# Nanobody substitutions against a Gallaecimonas transcriptional regulator

The target is a transcriptional regulator from Gallaecimonas, possibly a single domain of it: MNQSLQFLDAAVFDEASGSIRLDATFNGWRIPCYFHASWFDESQLLAAQADDLINREQLRMEDVIEEALAAEALDVQGELHFD

The starting nanobody, numbered sequentially along its chain, is: DVQLVESGGGLVQPGGSLRLSCAASESISGISILAWYRQGPGEQRELVAVITSGDRTNYADSVKGRFTISRDNAKNMVYLLMSNLRPEDTAVYYCNRFGHRPWGQGTQVTVSS

Here is the predicted structure of the unmutated complex.
Amino acid sequence: MNQSLQFLDAAVFDEASGSIRLDATFNGWRIPCYFHASWFDESQLLAAQADDLINREQLRMEDVIEEALAAEALDVQGELHFD
Amino acid sequence: DVQLVESGGGLVQPGGSLRLSCAASESISGISILAWYRQGPGEQRELVAVITSGDRTNYADSVKGRFTISRDNAKNMVYLLMSNLRPEDTAVYYCNRFGHRPWGQGTQVTVSS
């Protein structure tokens, strides 16, 4: 599809959800995307782990966001959650 | 943690129906996106159907109108109901959490005259 997907902000640990958040900008819309502990095969994510996980996984995270957008898999809140 | 095991494949005639099952080892009520994929002989794995929390669904164009994905959170099951099957639907079918890497064994669906 000829649609614009950009990752304008860095992935970060999101304290409120306990997940790694990587927002996508898709056709000008910001889409919050959350990667929960189980997606990384962890029972829990700690803030101290976040930079290492992001460094190892960010390309895969971006790929899966692109795939989910192509599959129109946004939830009712307009977000993506990966478990 | 969560293991997803596919079953229900088999040999079927064109125009026939099958229901594939995907049994989860733990609760799926907290899993936001579940999916069926397939891989035909000599082909790349392709997304067939997704179901989100809130039961929103989407399908590959090649299966729209013929396949239905569903989930039963109480039974920890995901289903793919396949109708009006065609020879090009022949593939190993996989159920997984969307974007999760380890794939199970899958279940073979063969549609032949």

All structures and binding effects here come from computation, not measurement.

## Trial 1

What happens when the binder's CDR1 takes Gly30Pro + Ser32Arg? Predicted binding is stronger, and the variant becomes the reference. Ser32 lay against the target's His81 and hydrogen-bonded to its Asp83. Arginine keeps the His81 contact and the backbone bond to Asp83, adds a salt bridge there, and reaches the target's His36 with a hydrogen bond. Pro30, like the glycine, only grazes Asp83. Arginine seems the likelier contributor, though this pair cannot establish that.

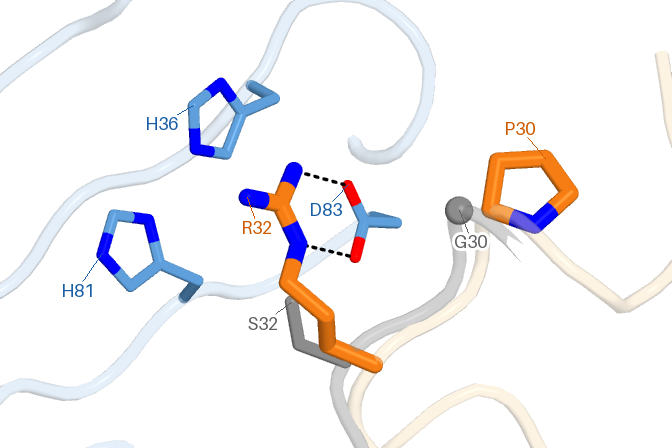
Ser32Arg and Gly30Pro beside the target's His36, His81 and Asp83, with old side chains gray, new ones orange and target residues blue. Only one of the repeated predictions is pictured each time, with dashes for its possible hydrogen bonds; the text counts only contacts that most of the models share.

## Trial 2

How does the binder respond to Arg56Asn in CDR2 + Gly99Pro in CDR3? It is expected to be a much weaker binder, and no reliable complex emerges. Arg56 hydrogen-bonded to the target backbone at Glu72 and Leu74, while the backbone of Gly99 bonded to the target's Arg60. Asparagine has less reach and proline constrains a loop, so either could be responsible.

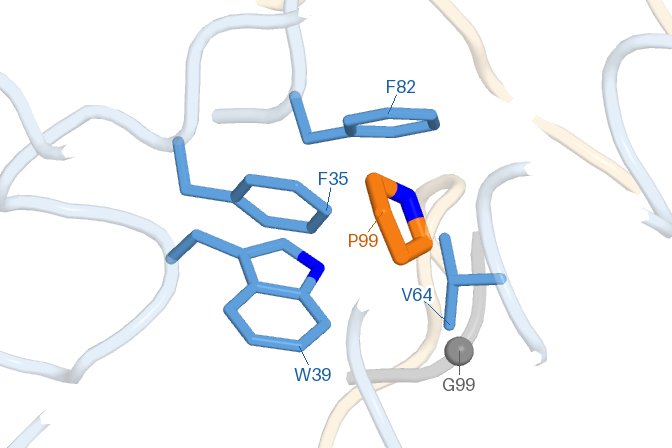
Gly99Pro laid onto the earlier design's pose, near the target's Phe35, Trp39, Val64 and Phe82.

## Trial 3

What about Arg32Asn + Asn58Phe, in CDR1 and CDR2? The pair comes out far behind in the prediction. Asn32 still meets the target's His81 and Asp83, but loses the salt bridge and the reach to His36. Phe58 rests against the target's Ala70 and Ala71, giving up asparagine's hydrogen bond to the Ala71 backbone. Both positions lose polar interactions, and their shares cannot be separated.

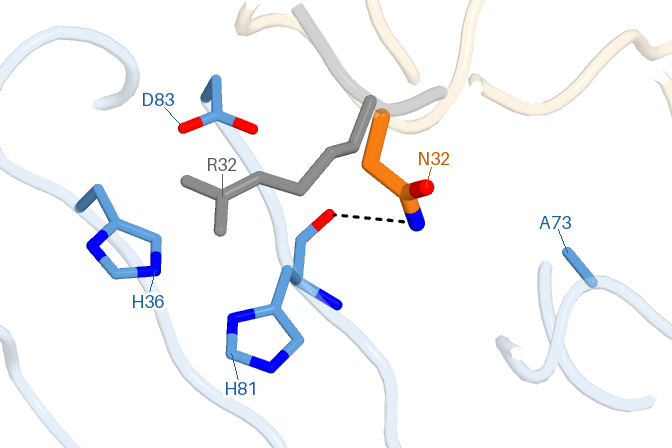
Arg32Asn with the target's His36, Ala73, His81 and Asp83.

## Trial 4

What does Arg32Gln do by itself? It gives a poorer predicted binder, so arginine stays. Glutamine preserves the contact with the target's His81 and the backbone bond to Asp83, but neither bonds to His36 nor forms a salt bridge. This single substitution suggests that the site rewards arginine's charge and reach.

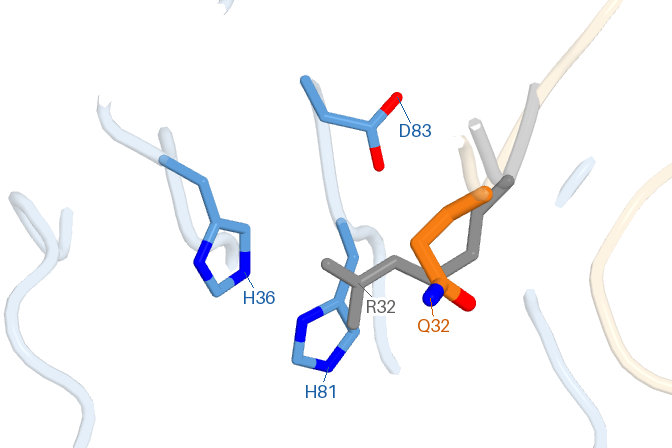
Arg32Gln with the target's His36, His81 and Asp83.

## Trial 5

How does CDR3 take Phe98Lys + His100Tyr? The combination is computed to be strongly unfavorable, and the binder cannot be placed with confidence. Phe98 sat among the target's Val64, Glu67, Ala68 and Phe82, and His100 touched its Trp39 and hydrogen-bonded to its Asp41. Putting a charge into the largely nonpolar patch is plausibly costly, although the bulkier tyrosine may also matter.

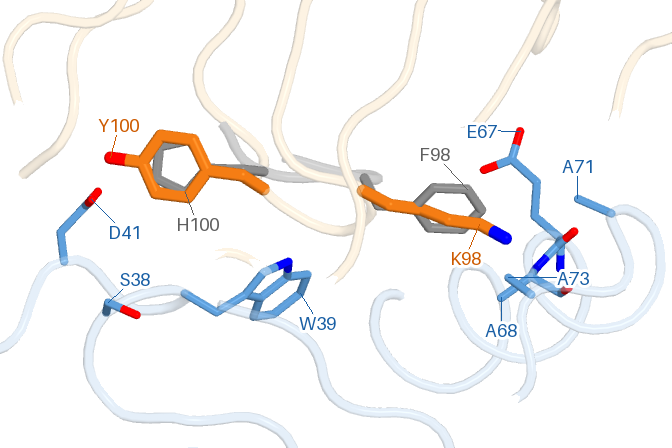
Phe98Lys and His100Tyr laid onto the earlier design's pose, near the target's Trp39, Asp41, Glu67 and Ala68.

## Trial 6

And Phe98Ile alone? This comes out ahead in the prediction and is carried forward. Isoleucine keeps the target's Glu67, Ala68 and Phe82, while losing Val64 and a backbone bond to Trp39. Nearby, the binder's Arg97 gains a hydrogen bond to the target backbone at Asp83, and its His100 trades the bond to Asp41 for one to the Trp39 backbone. A compact hydrophobic side chain may let the whole loop settle better.

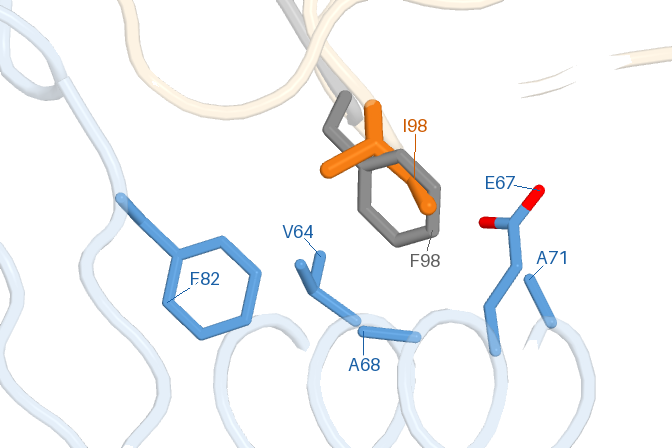
Phe98Ile with the target's Val64, Glu67, Ala68, Ala71 and Phe82.

## Trial 7

What follows from Thr52Val + Asp55Glu in CDR2? The variant is expected to be a stronger binder and becomes the reference. Thr52 touched the target's Ala73, and valine touches Asp75 as well. Replacing a hydroxyl with a methyl group may suit the alanine's nonpolar surface. Neither residue at binder position 55 holds a lasting target contact, but an indirect contribution remains possible.

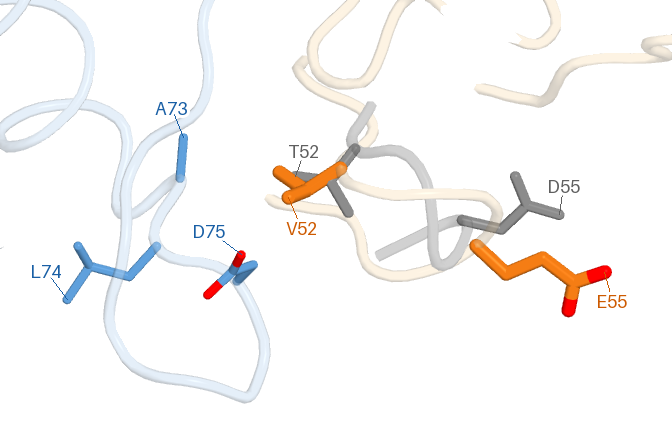
Thr52Val and Asp55Glu with the target's Ala73, Leu74 and Asp75.

## Trial 8

Suppose the binder takes Arg32Ser + Ile98Phe, both starting residues? Predicted binding is much weaker. Ser32 retains only hydrogen bonding to the target's Asp83. Phe98 picks up the target's Val64 and Ala71 but leaves Phe82, and the binder's Arg97 loses its salt bridge to the target's Asp41. The result agrees with the single substitutions that favored arginine and isoleucine.

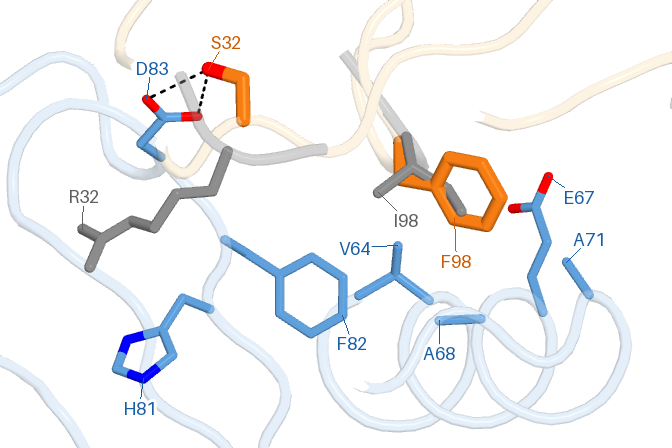
Ile98Phe and Arg32Ser with the target's Val64, Glu67, Ala68, Ala71, His81, Phe82 and Asp83.

## Trial 9

How does Ile98Leu, a swap between isomers, compare? It is computed to be unfavorable, and isoleucine remains. Leucine keeps the target's Ala68 and Phe82 and exchanges Glu67 for Val64, while the binder's Ile33 slips off the target's Ala73. With size and hydrophobicity nearly equal, shape is the likely difference: isoleucine branches closer to the backbone than either leucine or phenylalanine.

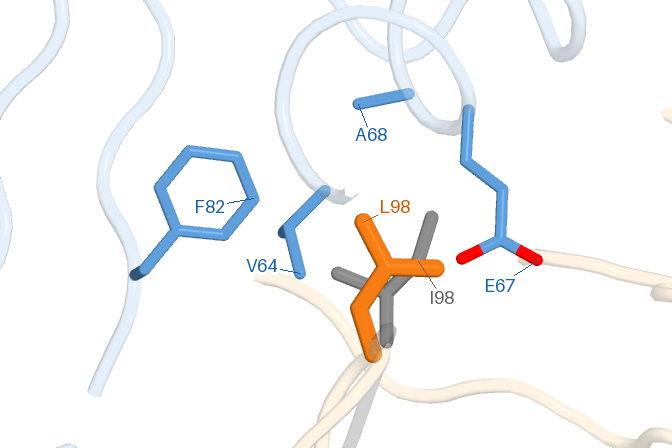
Ile98Leu with the target's Val64, Glu67, Ala68 and Phe82.

## Trial 10

What comes of Arg32His + Val52Ile? The result is a far poorer predicted binder. His32 still touches the target's His81 and hydrogen-bonds to Asp83, but lacks the salt bridge and the bond to His36. Ile52 meets the same target residues as valine, Ala73 and Asp75, though the binder's Arg56 loses its bond to the target's Glu72 backbone. Losing arginine probably hurts, and the larger Ile52 may add to the cost.

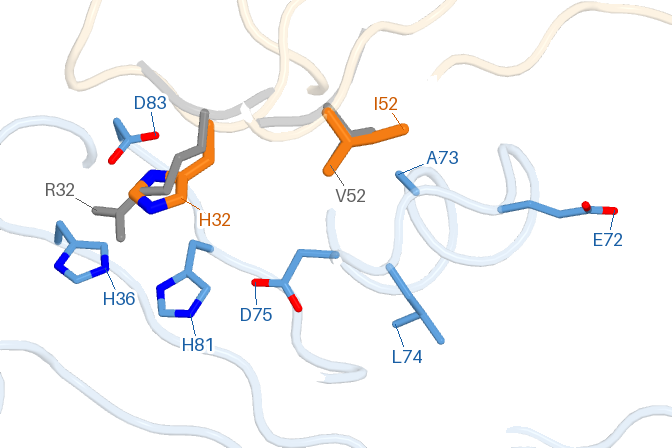
Arg32His and Val52Ile with the target's His36, Ala73, Asp75, His81 and Asp83.

## Trial 11

What is the effect of Ile33Leu + Gly99Leu, in CDR1 and CDR3? The pair falls far behind in the prediction, with no dependable binding arrangement. Ile33 lay against the target's Ala73 and Phe82, and Gly99 offered a backbone bond to its Arg60. Reshaping the first contact could be disruptive, as could a greasy side chain near the target's acidic Asp63 and Glu67.

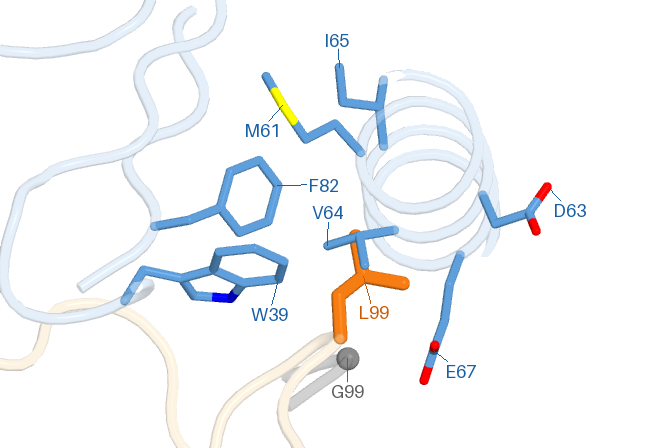
Gly99Leu laid onto the earlier design's pose, near the target's Trp39, Asp63, Val64, Glu67 and Phe82.

## Trial 12

What if those same loops take Pro30Lys + Gly99Lys? This is a better predicted binder, and both lysines join the reference. Lys99 gives up glycine's bond to the target's Arg60, but lies along its Asp63 and Glu67 and forms a salt bridge with Asp63. The binder's Ile98 shifts from the target's Ala68 to Val64, while Lys30 only brushes the target's Asp83, as proline did. Matching the acidic helix is a plausible explanation, though neither lysine is tested alone.

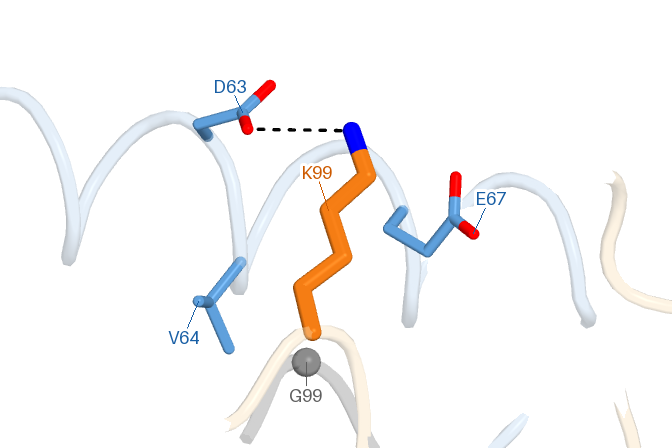
Gly99Lys with the target's Asp63, Val64 and Glu67.

## Trial 13

How does CDR2 respond to Val52Pro? Predicted binding is weaker, so valine is kept. Proline scarcely reaches the target's Ala73 and loses Asp75, and the binder's Arg56 loses its bonds to the target backbone at Glu72 and Leu74. The rigid ring may alter the loop enough to displace that arginine.

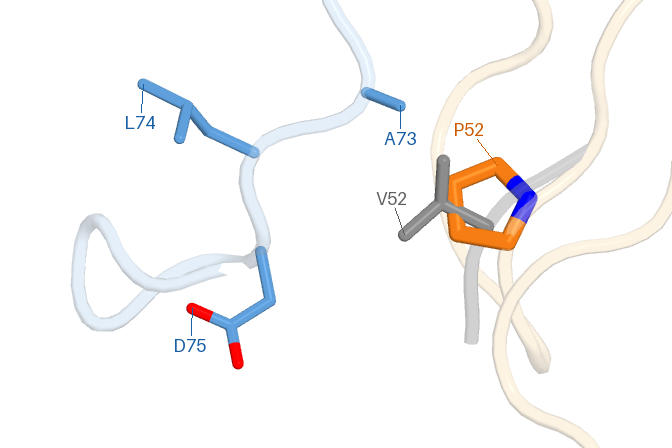
Val52Pro with the target's Ala73, Leu74 and Asp75.

## Trial 14

What about Ile33Val in CDR1 + Arg101Tyr in CDR3? These are computed to be very unfavorable together, leaving the complex without a trustworthy model. Arg101 sat against the target's like-charged Arg60, so tyrosine would remove a possible repulsion. Valine shortens the side chain that touched the target's Ala73 and Phe82. Lost packing could outweigh any relief, but the earlier contacts cannot settle the cause.

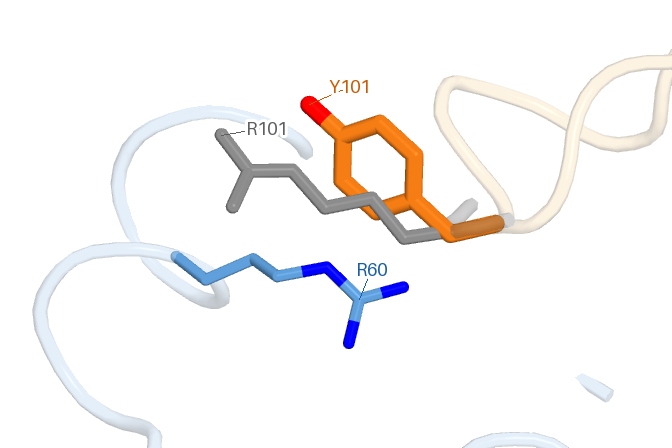
Arg101Tyr beside the target's Arg60.

## Trial 15

Where does Ile98Leu + His100Tyr leave the binder? It is expected to be a much weaker binder. Leu98 keeps the target's Val64 and gains Ala68, but loses Glu67 and Phe82. Tyr100 stays against the target's Trp39, swapping the bond to that residue's backbone for one to Asp41. The salt bridges of the binder's Arg97 and Lys99 both disappear, suggesting that CDR3 sits less well as a whole.

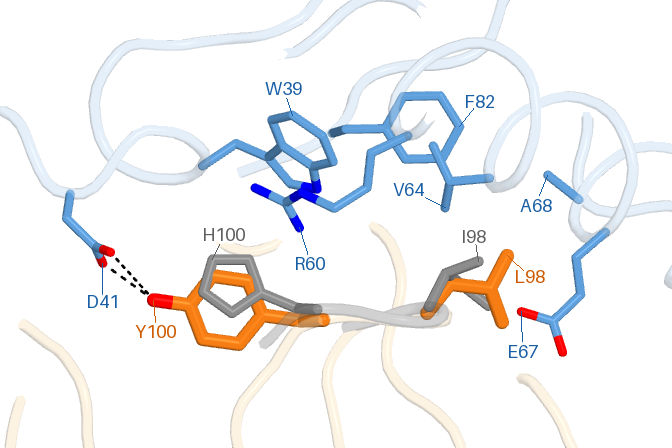
Ile98Leu and His100Tyr with the target's Trp39, Asp41, Val64, Glu67, Ala68 and Phe82.

## Trial 16

What does Arg32Ser + His100Gly do? Predicted binding is far weaker, with no credible placement, and the reference stands. Serine is too short and neutral to reproduce arginine's hold on the target's His36, His81 and Asp83. Glycine removes the ring that lay against the target's Trp39. Weakening both sites at once may leave too little to orient the binder.

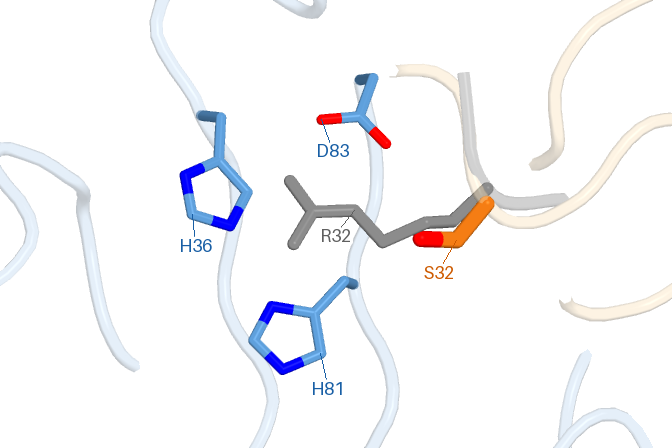
Arg32Ser laid onto the earlier design's pose, near the target's His36, His81 and Asp83.

## The resulting design

The best design is that of trial 12, carrying Gly30Lys + Ser32Arg + Thr52Val + Asp55Glu + Phe98Ile + Gly99Lys. It is a much better predicted binder than the start, with a confidently modelled interface.

Its sequence is: DVQLVESGGGLVQPGGSLRLSCAASESISKIRILAWYRQGPGEQRELVAVIVSGERTNYADSVKGRFTISRDNAKNMVYLLMSNLRPEDTAVYYCNRIKHRPWGQGTQVTVSS

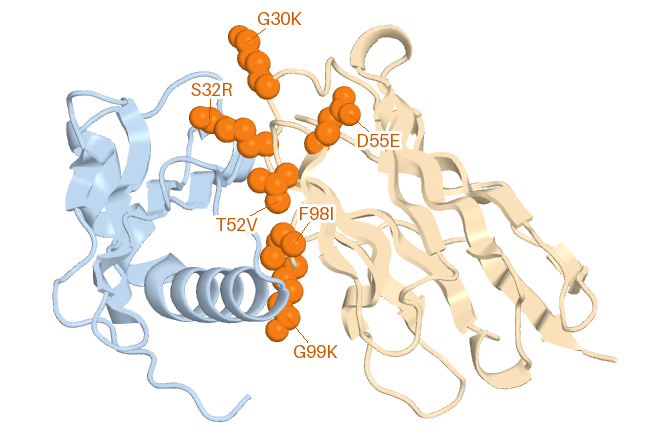
The whole final complex, with the target pale blue, the binder pale orange and side chains that differ from the start as orange spheres.

## What the target wants

The predictions favor positive side chains that reach the target's acids: Arg32 to Asp83, Arg97 to Asp41 and Lys99 to Asp63. Arg32, which also bonds to the target's two nearby histidines, has the clearest support.

They also favor compact, branched hydrophobic residues: Ile98 against the target's Val64, Glu67 and Phe82, and Val52 against its Ala73 and Asp75. The binder's Ile33, Arg56, Asn58 and His100 look worth keeping, though each is changed only alongside another residue. Its framework Tyr37 and Leu47 add contacts at the target's Glu67.

On single substitutions, the predictions argue against glutamine at binder position 32, leucine or phenylalanine at 98, and proline at 52. Paired substitutions add weaker warnings against other replacements for Arg32, a charge at 98, and proline or leucine at 99.